Mutations in a nanobody designed against UPF0102 protein HOB18_07025

Target, UPF0102 protein HOB18_07025 from Nitrospinaceae: MTEKRLKLGREGEDAAVAFLKDKGYRIIQKNFRSKLGEIDIIAQQKETVIFIEVKSRASHQFGHPFNAITPAKQGKIIQVAQSFLAKHRLMGNPARFDVVGLTIDPGNAKAFQIELLENAFQIS

Starting nanobody, numbered sequentially along the chain: QVQLVESGGGLVQAGGSLRLSCAASGSISSILLMGWYRQAPGKQRELVATINSGGRTYYADSVKGRFTISRDNAKNTVYLQMNSLKPEDTAVYYCRHLAVRDDSLKTYWGQGTQVTVSS

In silico complex, binder last:
Amino acid sequence: MTEKRLKLGREGEDAAVAFLKDKGYRIIQKNFRSKLGEIDIIAQQKETVIFIEVKSRASHQFGHPFNAITPAKQGKIIQVAQSFLAKHRLMGNPARFDVVGLTIDPGNAKAFQIELLENAFQIS
Amino acid sequence: QVQLVESGGGLVQAGGSLRLSCAASGSISSILLMGWYRQAPGKQRELVATINSGGRTYYADSVKGRFTISRDNAKNTVYLQMNSLKPEDTAVYYCRHLAVRDDSLKTYWGQGTQVTVSS
């Protein structure tokens, strides 16, 4: 159970990172953890610090991958992001929250269909 | 290997000015932030000023209006213009760069330069 989930998560994370780099994102850190929670990917575009949640699904049958981020989870991600910015003295930089959605390609188990939603939610 | 080298410290009378500079000895790409910290004898190191890659600055309240941070983007060099110096500004001043390398954050520190403000 744990090993299978970790392997699938790592493959999905690697695919998301490659996709983001192709879109001009510069990866700052992966798997940032704090006592407040975790952020999957932290990246930069120009001076903007981007906090990225990676969501995966086995198929498109179950709706768009972006539908699953609840207000409670959004609030948690925001708290962890603010902790990261304070830790590194980056509070003066603009910040953004993106979501990467992964769907396993039914014709190729090693491939992901990848979607990016920029500014998926905001601090408010 | 990248090393940061500070210069411009010294002894100055209260009310005077000094200009610190910090240059990298090697190539640093993907710099997020450059900054200056200081440490007085027997005290903790404290943030003085920062400047990000887009030119946005931050200053500690104790130096706001008297100190100006700037950078030369082509040389990855950061400067601190210190005006209206006070004896309480006496400290070792350290340069810091925060950069991205191998998909992770890296912090680089200089050796420090002494600033002494006499009354």

All structures and changes in binding described here come from computation, and none has been measured.

Trial 1. L105I, in CDR3, makes predicted binding much weaker. The original leucine lies against target I28, F84 and H88 and shares a backbone hydrogen bond with I28, whereas the variant cannot be placed reliably on the target. Isoleucine is similarly hydrophobic but branches next to the backbone, so this patch appears sensitive to side-chain shape.

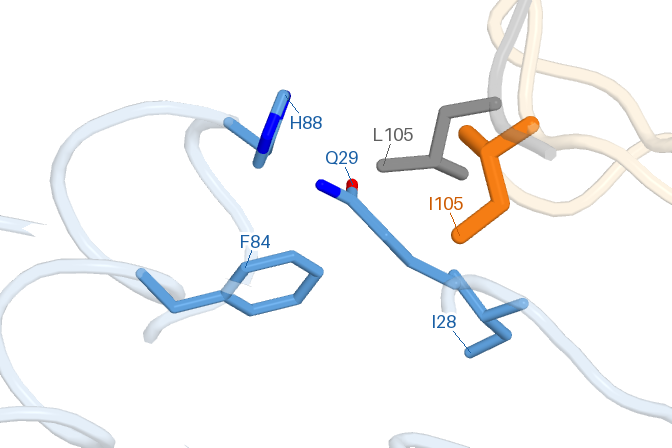
L105I overlaid on the earlier design's pose near target I28, F84 and H88, with the old side chain gray, the new one orange and target residues blue. In every panel, a dashed line is a polar contact in that particular model; some don't hold up in repeat predictions, and the text doesn't count them.

Trial 2. The CDR1 mutation L32N gives a far poorer predicted binder. L32 rests on target Q44 and L90, and with asparagine no convincing complex emerges. A shorter, polar amide is probably ill suited to covering the nonpolar side chain of L90.

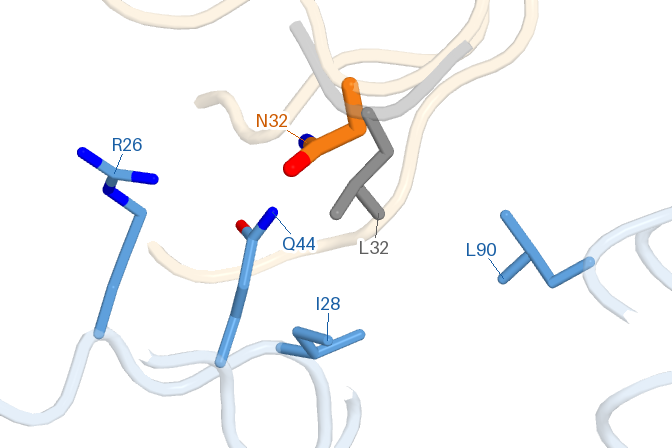
L32N superimposed on the earlier pose, with target R26, I28, Q44 and L90.

Trial 3. With N52T in CDR2 and T107D in CDR3, predicted affinity is higher. N52 touches and hydrogen-bonds to target N93. T52 stays against N93 but also contacts target E47 and moves its hydrogen bond there, a partner well suited to a hydroxyl. Binder L32 gains contact with E47 and a backbone hydrogen bond to N93, and V100 reaches target Q44. Meanwhile, binder L33 leaves target R89, and L105 loses its backbone bond to target I28. Position 107 has no persistent target contact before or after, but the mutations are not separated, so neither can take sole credit. Both are carried forward.

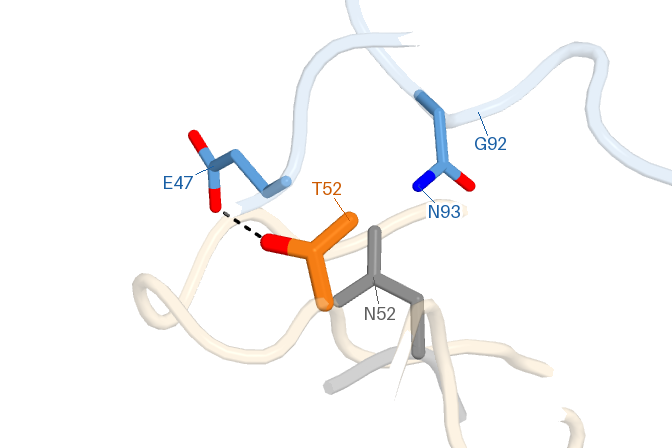
N52T with target E47, G92 and N93.

Trial 4. T52R and L105W together leave predicted binding far weaker than in the best design so far. The binder's T52 engages target E47 and N93, and its L105 covers I28 and H88; the variant has no dependable binding position. Arginine could in principle pair with E47, but both replacements add considerable bulk, and either might disturb the fit.

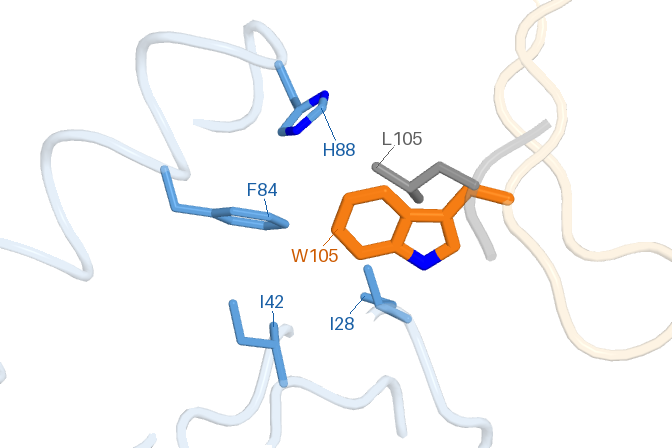
L105W placed on the earlier pose beside target I28, I42, F84 and H88.

Trial 5. Predicted affinity is much lower with S104L in CDR3. In the best design so far, S104 forms a backbone-to-backbone hydrogen bond with I27 on a target strand. The leucine variant's placement is uncertain. Leucine has the same backbone groups, so the lost bond alone explains little, although its larger side chain may keep the loop from lying along the strand.

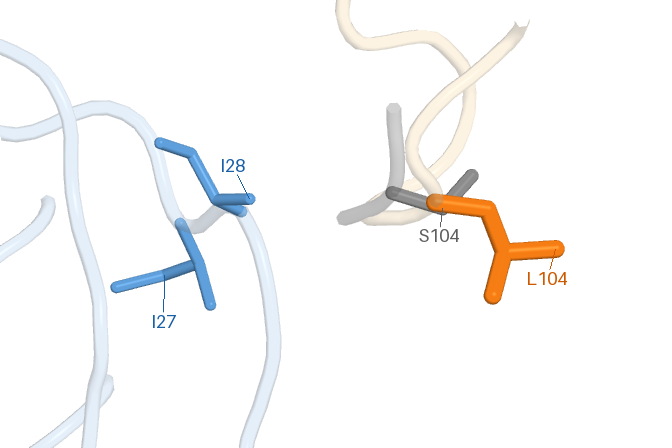
S104L next to target I27 and I28.

Trial 6. L98Q, also in CDR3, is a much poorer predicted binder. L98 makes a leucine-to-leucine contact with L90 in a target loop, and the model finds no trustworthy arrangement for glutamine. As with L32N, an amide replaces a hydrocarbon beside L90, which suggests that this residue needs nonpolar neighbors.

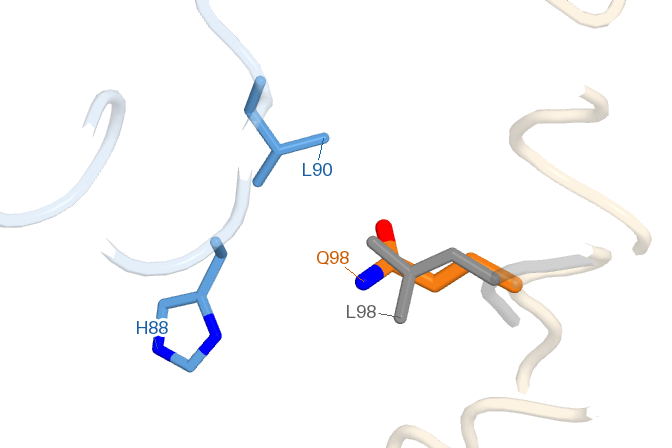
L98Q overlaid on the earlier pose, with target H88 and L90.

Trial 7. Combining L33A in CDR1 with D103N in CDR3 makes predicted binding much weaker. Binder L33 touches target L90, while D103 sits against target I27 and forms a salt bridge with K21 on a helix. The variant does not settle into a credible complex. Alanine removes most of a nonpolar side chain and asparagine removes a charge, and either loss could be responsible.

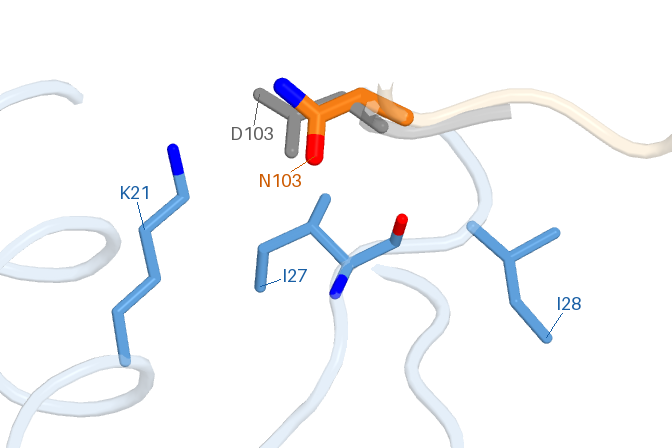
D103N with target K21, I27 and I28.

Trial 8. L33V gives a better predicted binder. Valine preserves the contact that leucine makes with target L90, and binder R56 in CDR2 now lies against target P94. The shorter side chain may let the neighboring loops sit more comfortably while still offering L90 a nonpolar surface. V33 joins T52 and D107 in the best design so far.

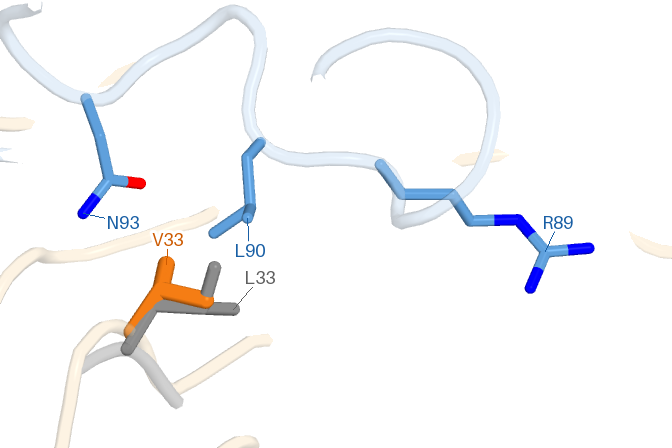
L33V beside target R89, L90 and N93.

Trial 9. Predicted affinity is far lower with the CDR2 pair T52N and R56N. Restoring N52 exchanges threonine's contacts with target E47 and N93 for a hydrogen bond to N93. R56 has a salt bridge to E47 and touches P94, whereas N56 contacts target G92 and hydrogen-bonds to its backbone. In CDR1, L32 loses E47 and its backbone bond to N93, and S30 loses its backbone bond to target Q44. New contacts of L32 with target I28 and of L105 with F84 do not compensate. The retreat from E47 is a plausible cause, though it cannot be assigned to one mutation.

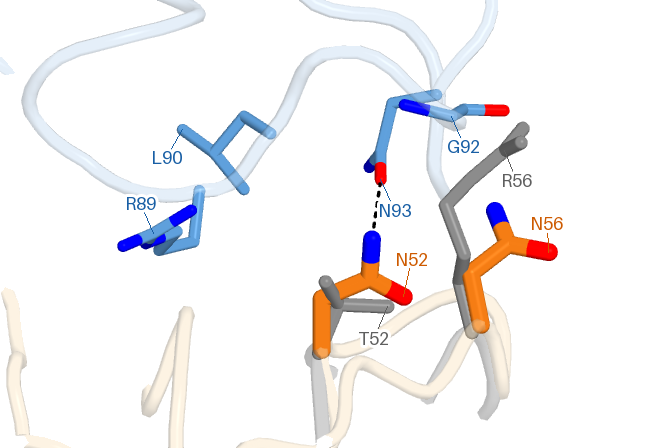
T52N and R56N, with the old binder laid onto the new pose, near target R89, L90, G92 and N93.

Trial 10. L105F makes predicted binding much weaker. Leucine's contacts with target I28 and H88 give way to a complex that cannot be modelled with confidence. Since isoleucine and phenylalanine each fare badly alone, as does tryptophan in combination, the site seems to favor leucine's particular shape over hydrophobicity in general.

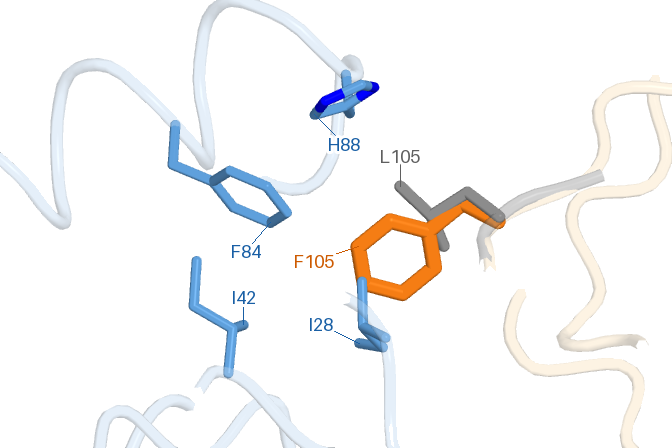
L105F superimposed on the earlier pose, with target I28, I42, F84 and H88.

Trial 11. With Y58N in CDR2, predicted binding is stronger. Neither tyrosine nor asparagine touches the target consistently, so the contacts do not explain the gain. An indirect effect on the shape of the loop is possible. N58 is retained alongside V33, T52 and D107.

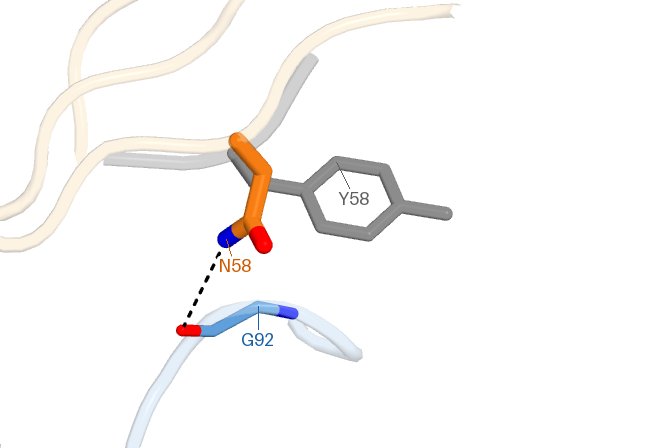
Y58N with target G92.

Trial 12. D103Q is a far poorer predicted binder than the best design so far. Glutamine still rests on target I27 but cannot form aspartate's salt bridge with K21, and an added contact between binder V100 and target R26 does not offset this. The result points to a need for negative charge here, consistent with the earlier variant containing D103N.

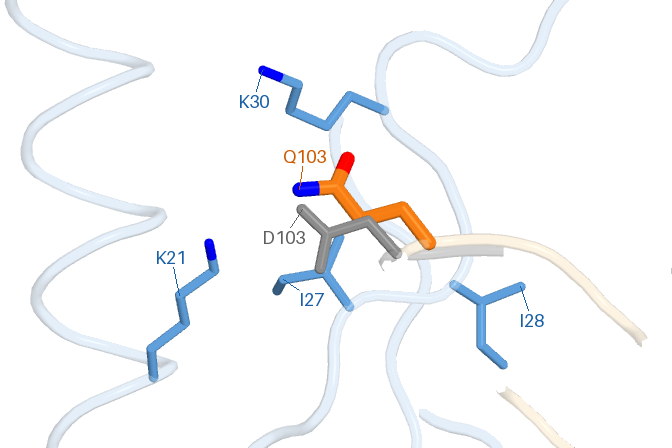
D103Q among target K21, I27, I28 and K30.

Trial 13. Predicted affinity is much lower with G54H in CDR2. G54 hydrogen-bonds through its backbone to target E47, while the histidine variant has no well-defined position on the target. Glycine permits close approach and backbone angles that other residues resist, and histidine may interfere with either.

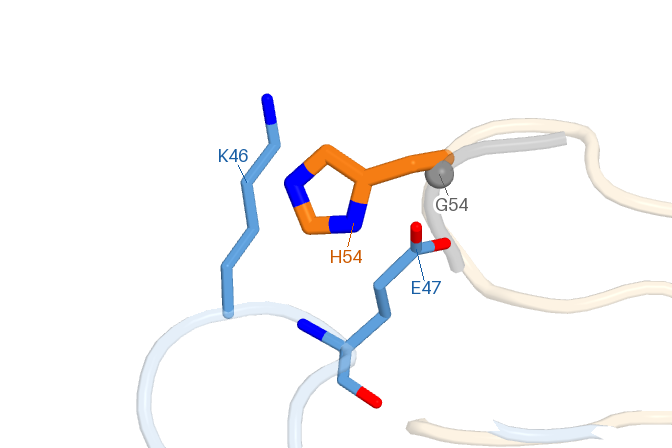
G54H placed on the earlier pose near target K46 and E47.

Trial 14. S30T, in CDR1, makes predicted binding far weaker. Threonine keeps serine's contact and hydrogen bond with target R26, but the backbone bond to Q44 disappears, and binder R56 no longer touches target P94. The extra methyl group may shift the loop, although these modest changes only partly explain so large an effect.

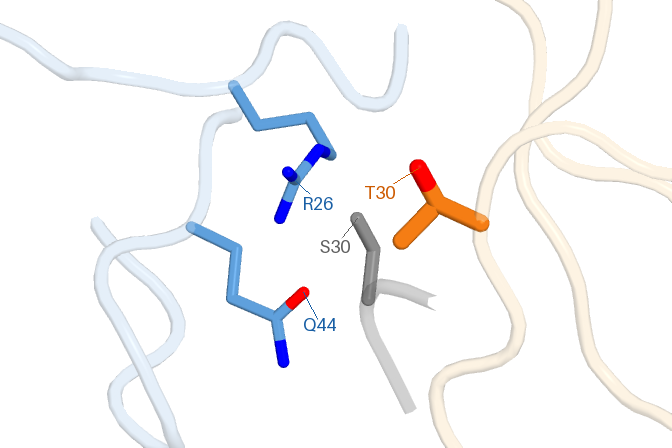
S30T with target R26 and Q44.

Trial 15. G54A yields a much poorer predicted binder. In place of the complex in which glycine's backbone bonds to target E47, there is no reliable arrangement. Even a methyl group is poorly tolerated, which, together with G54H, suggests that this position needs glycine's flexibility or its lack of a side chain.

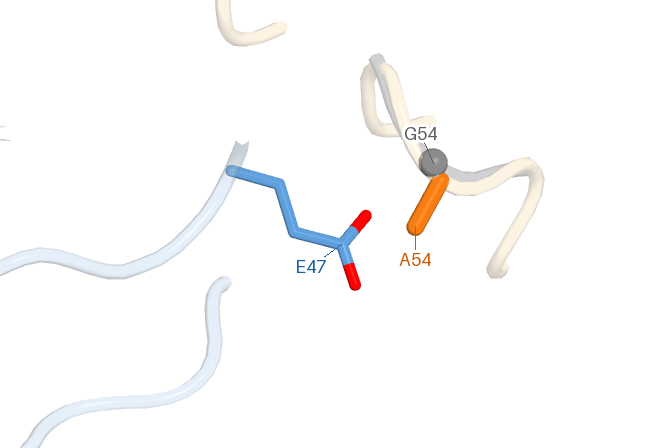
G54A overlaid on the earlier pose beside target E47.

Trial 16. With R96L at the base of CDR3, predicted affinity is far lower. R96 lies against target R89 and hydrogen-bonds to the backbone of H88 and R89, where a helix runs into a loop. Leucine only grazes R89, and binder S30 loses its backbone bond to target Q44. Binder D107 gains a salt bridge with R89 and R56 gains contact with target E47, but these are not enough. Arginine's reach and its ability to donate hydrogen bonds to backbone carbonyls probably matter here.

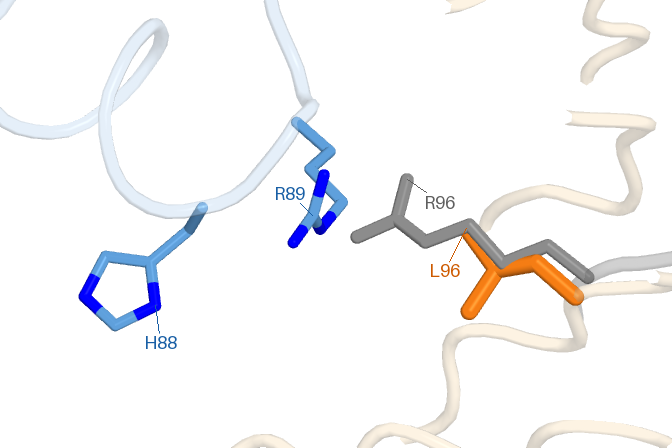
R96L with target H88 and R89.

Trial 17. Pairing R56Y in CDR2 with V100L in CDR3 makes predicted binding much weaker. Binder R56 touches target P94, and V100 fits against I28 and Q44; the variant cannot be positioned with any certainty. Tyrosine removes a positive charge near target E47, and leucine may crowd the strand surface, but their effects cannot be told apart.

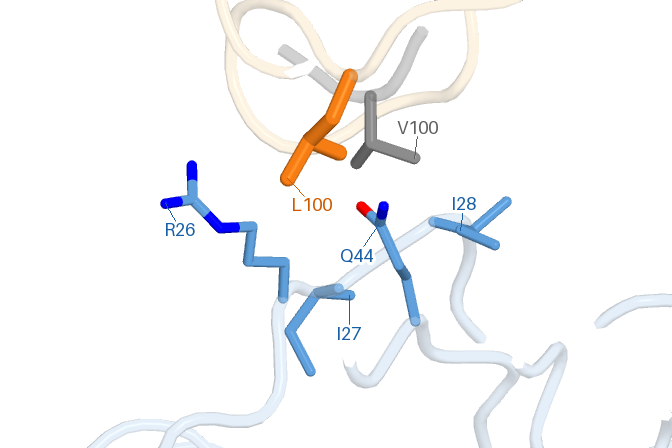
V100L superimposed on the earlier pose, with target R26, I27, I28 and Q44.

The best design overall is that of trial 11, carrying L33V, N52T, Y58N and T107D. Its predicted binding is much stronger than that of the starting nanobody, and its interface is modelled with confidence.

Final sequence: QVQLVESGGGLVQAGGSLRLSCAASGSISSILVMGWYRQAPGKQRELVATITSGGRTNYADSVKGRFTISRDNAKNTVYLQMNSLKPEDTAVYYCRHLAVRDDSLKDYWGQGTQVTVSS

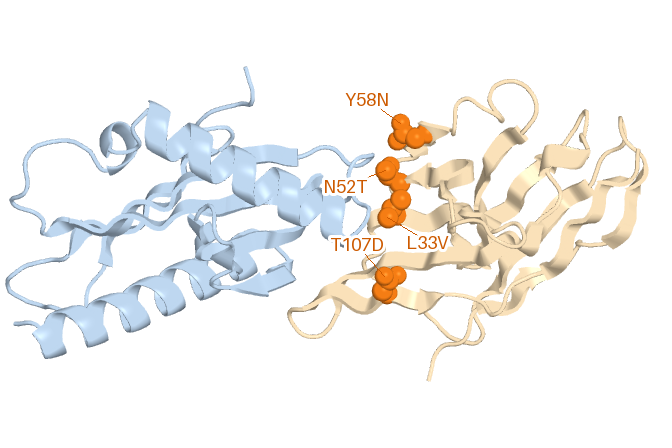
The final complex, with the target pale blue, the binder pale orange and side chains that differ from the start as orange spheres.

Against this target, the predictions favor closely fitted aliphatic side chains over the nonpolar patches. Binder L32 and L98 cover target L90, L105 covers I28 and H88, and V100 lies on I28 and Q44. Valine is preferred to leucine at binder position 33, although it is not a steady contact in the final model. Framework Y37 rests on target R89.

The favored polar contacts are equally specific. Binder D103 supplies a negative charge for target K21, R96 bonds to the backbone of H88 and R89, and S30 engages R26 and Q44. In CDR2, T52 and the backbone of G54 bond to target E47, while R56 lies on P94. The evidence for T52, R56 and V100 comes from paired mutations and is less direct.

The predictions argue against amides at binder positions 32, 98 and 103, isoleucine or aromatic rings at 105, leucine at 96 or 104, and added bulk at 30 or 54. Even conservative substitutions can be costly in these models, and new contacts elsewhere do not necessarily replace those that are lost.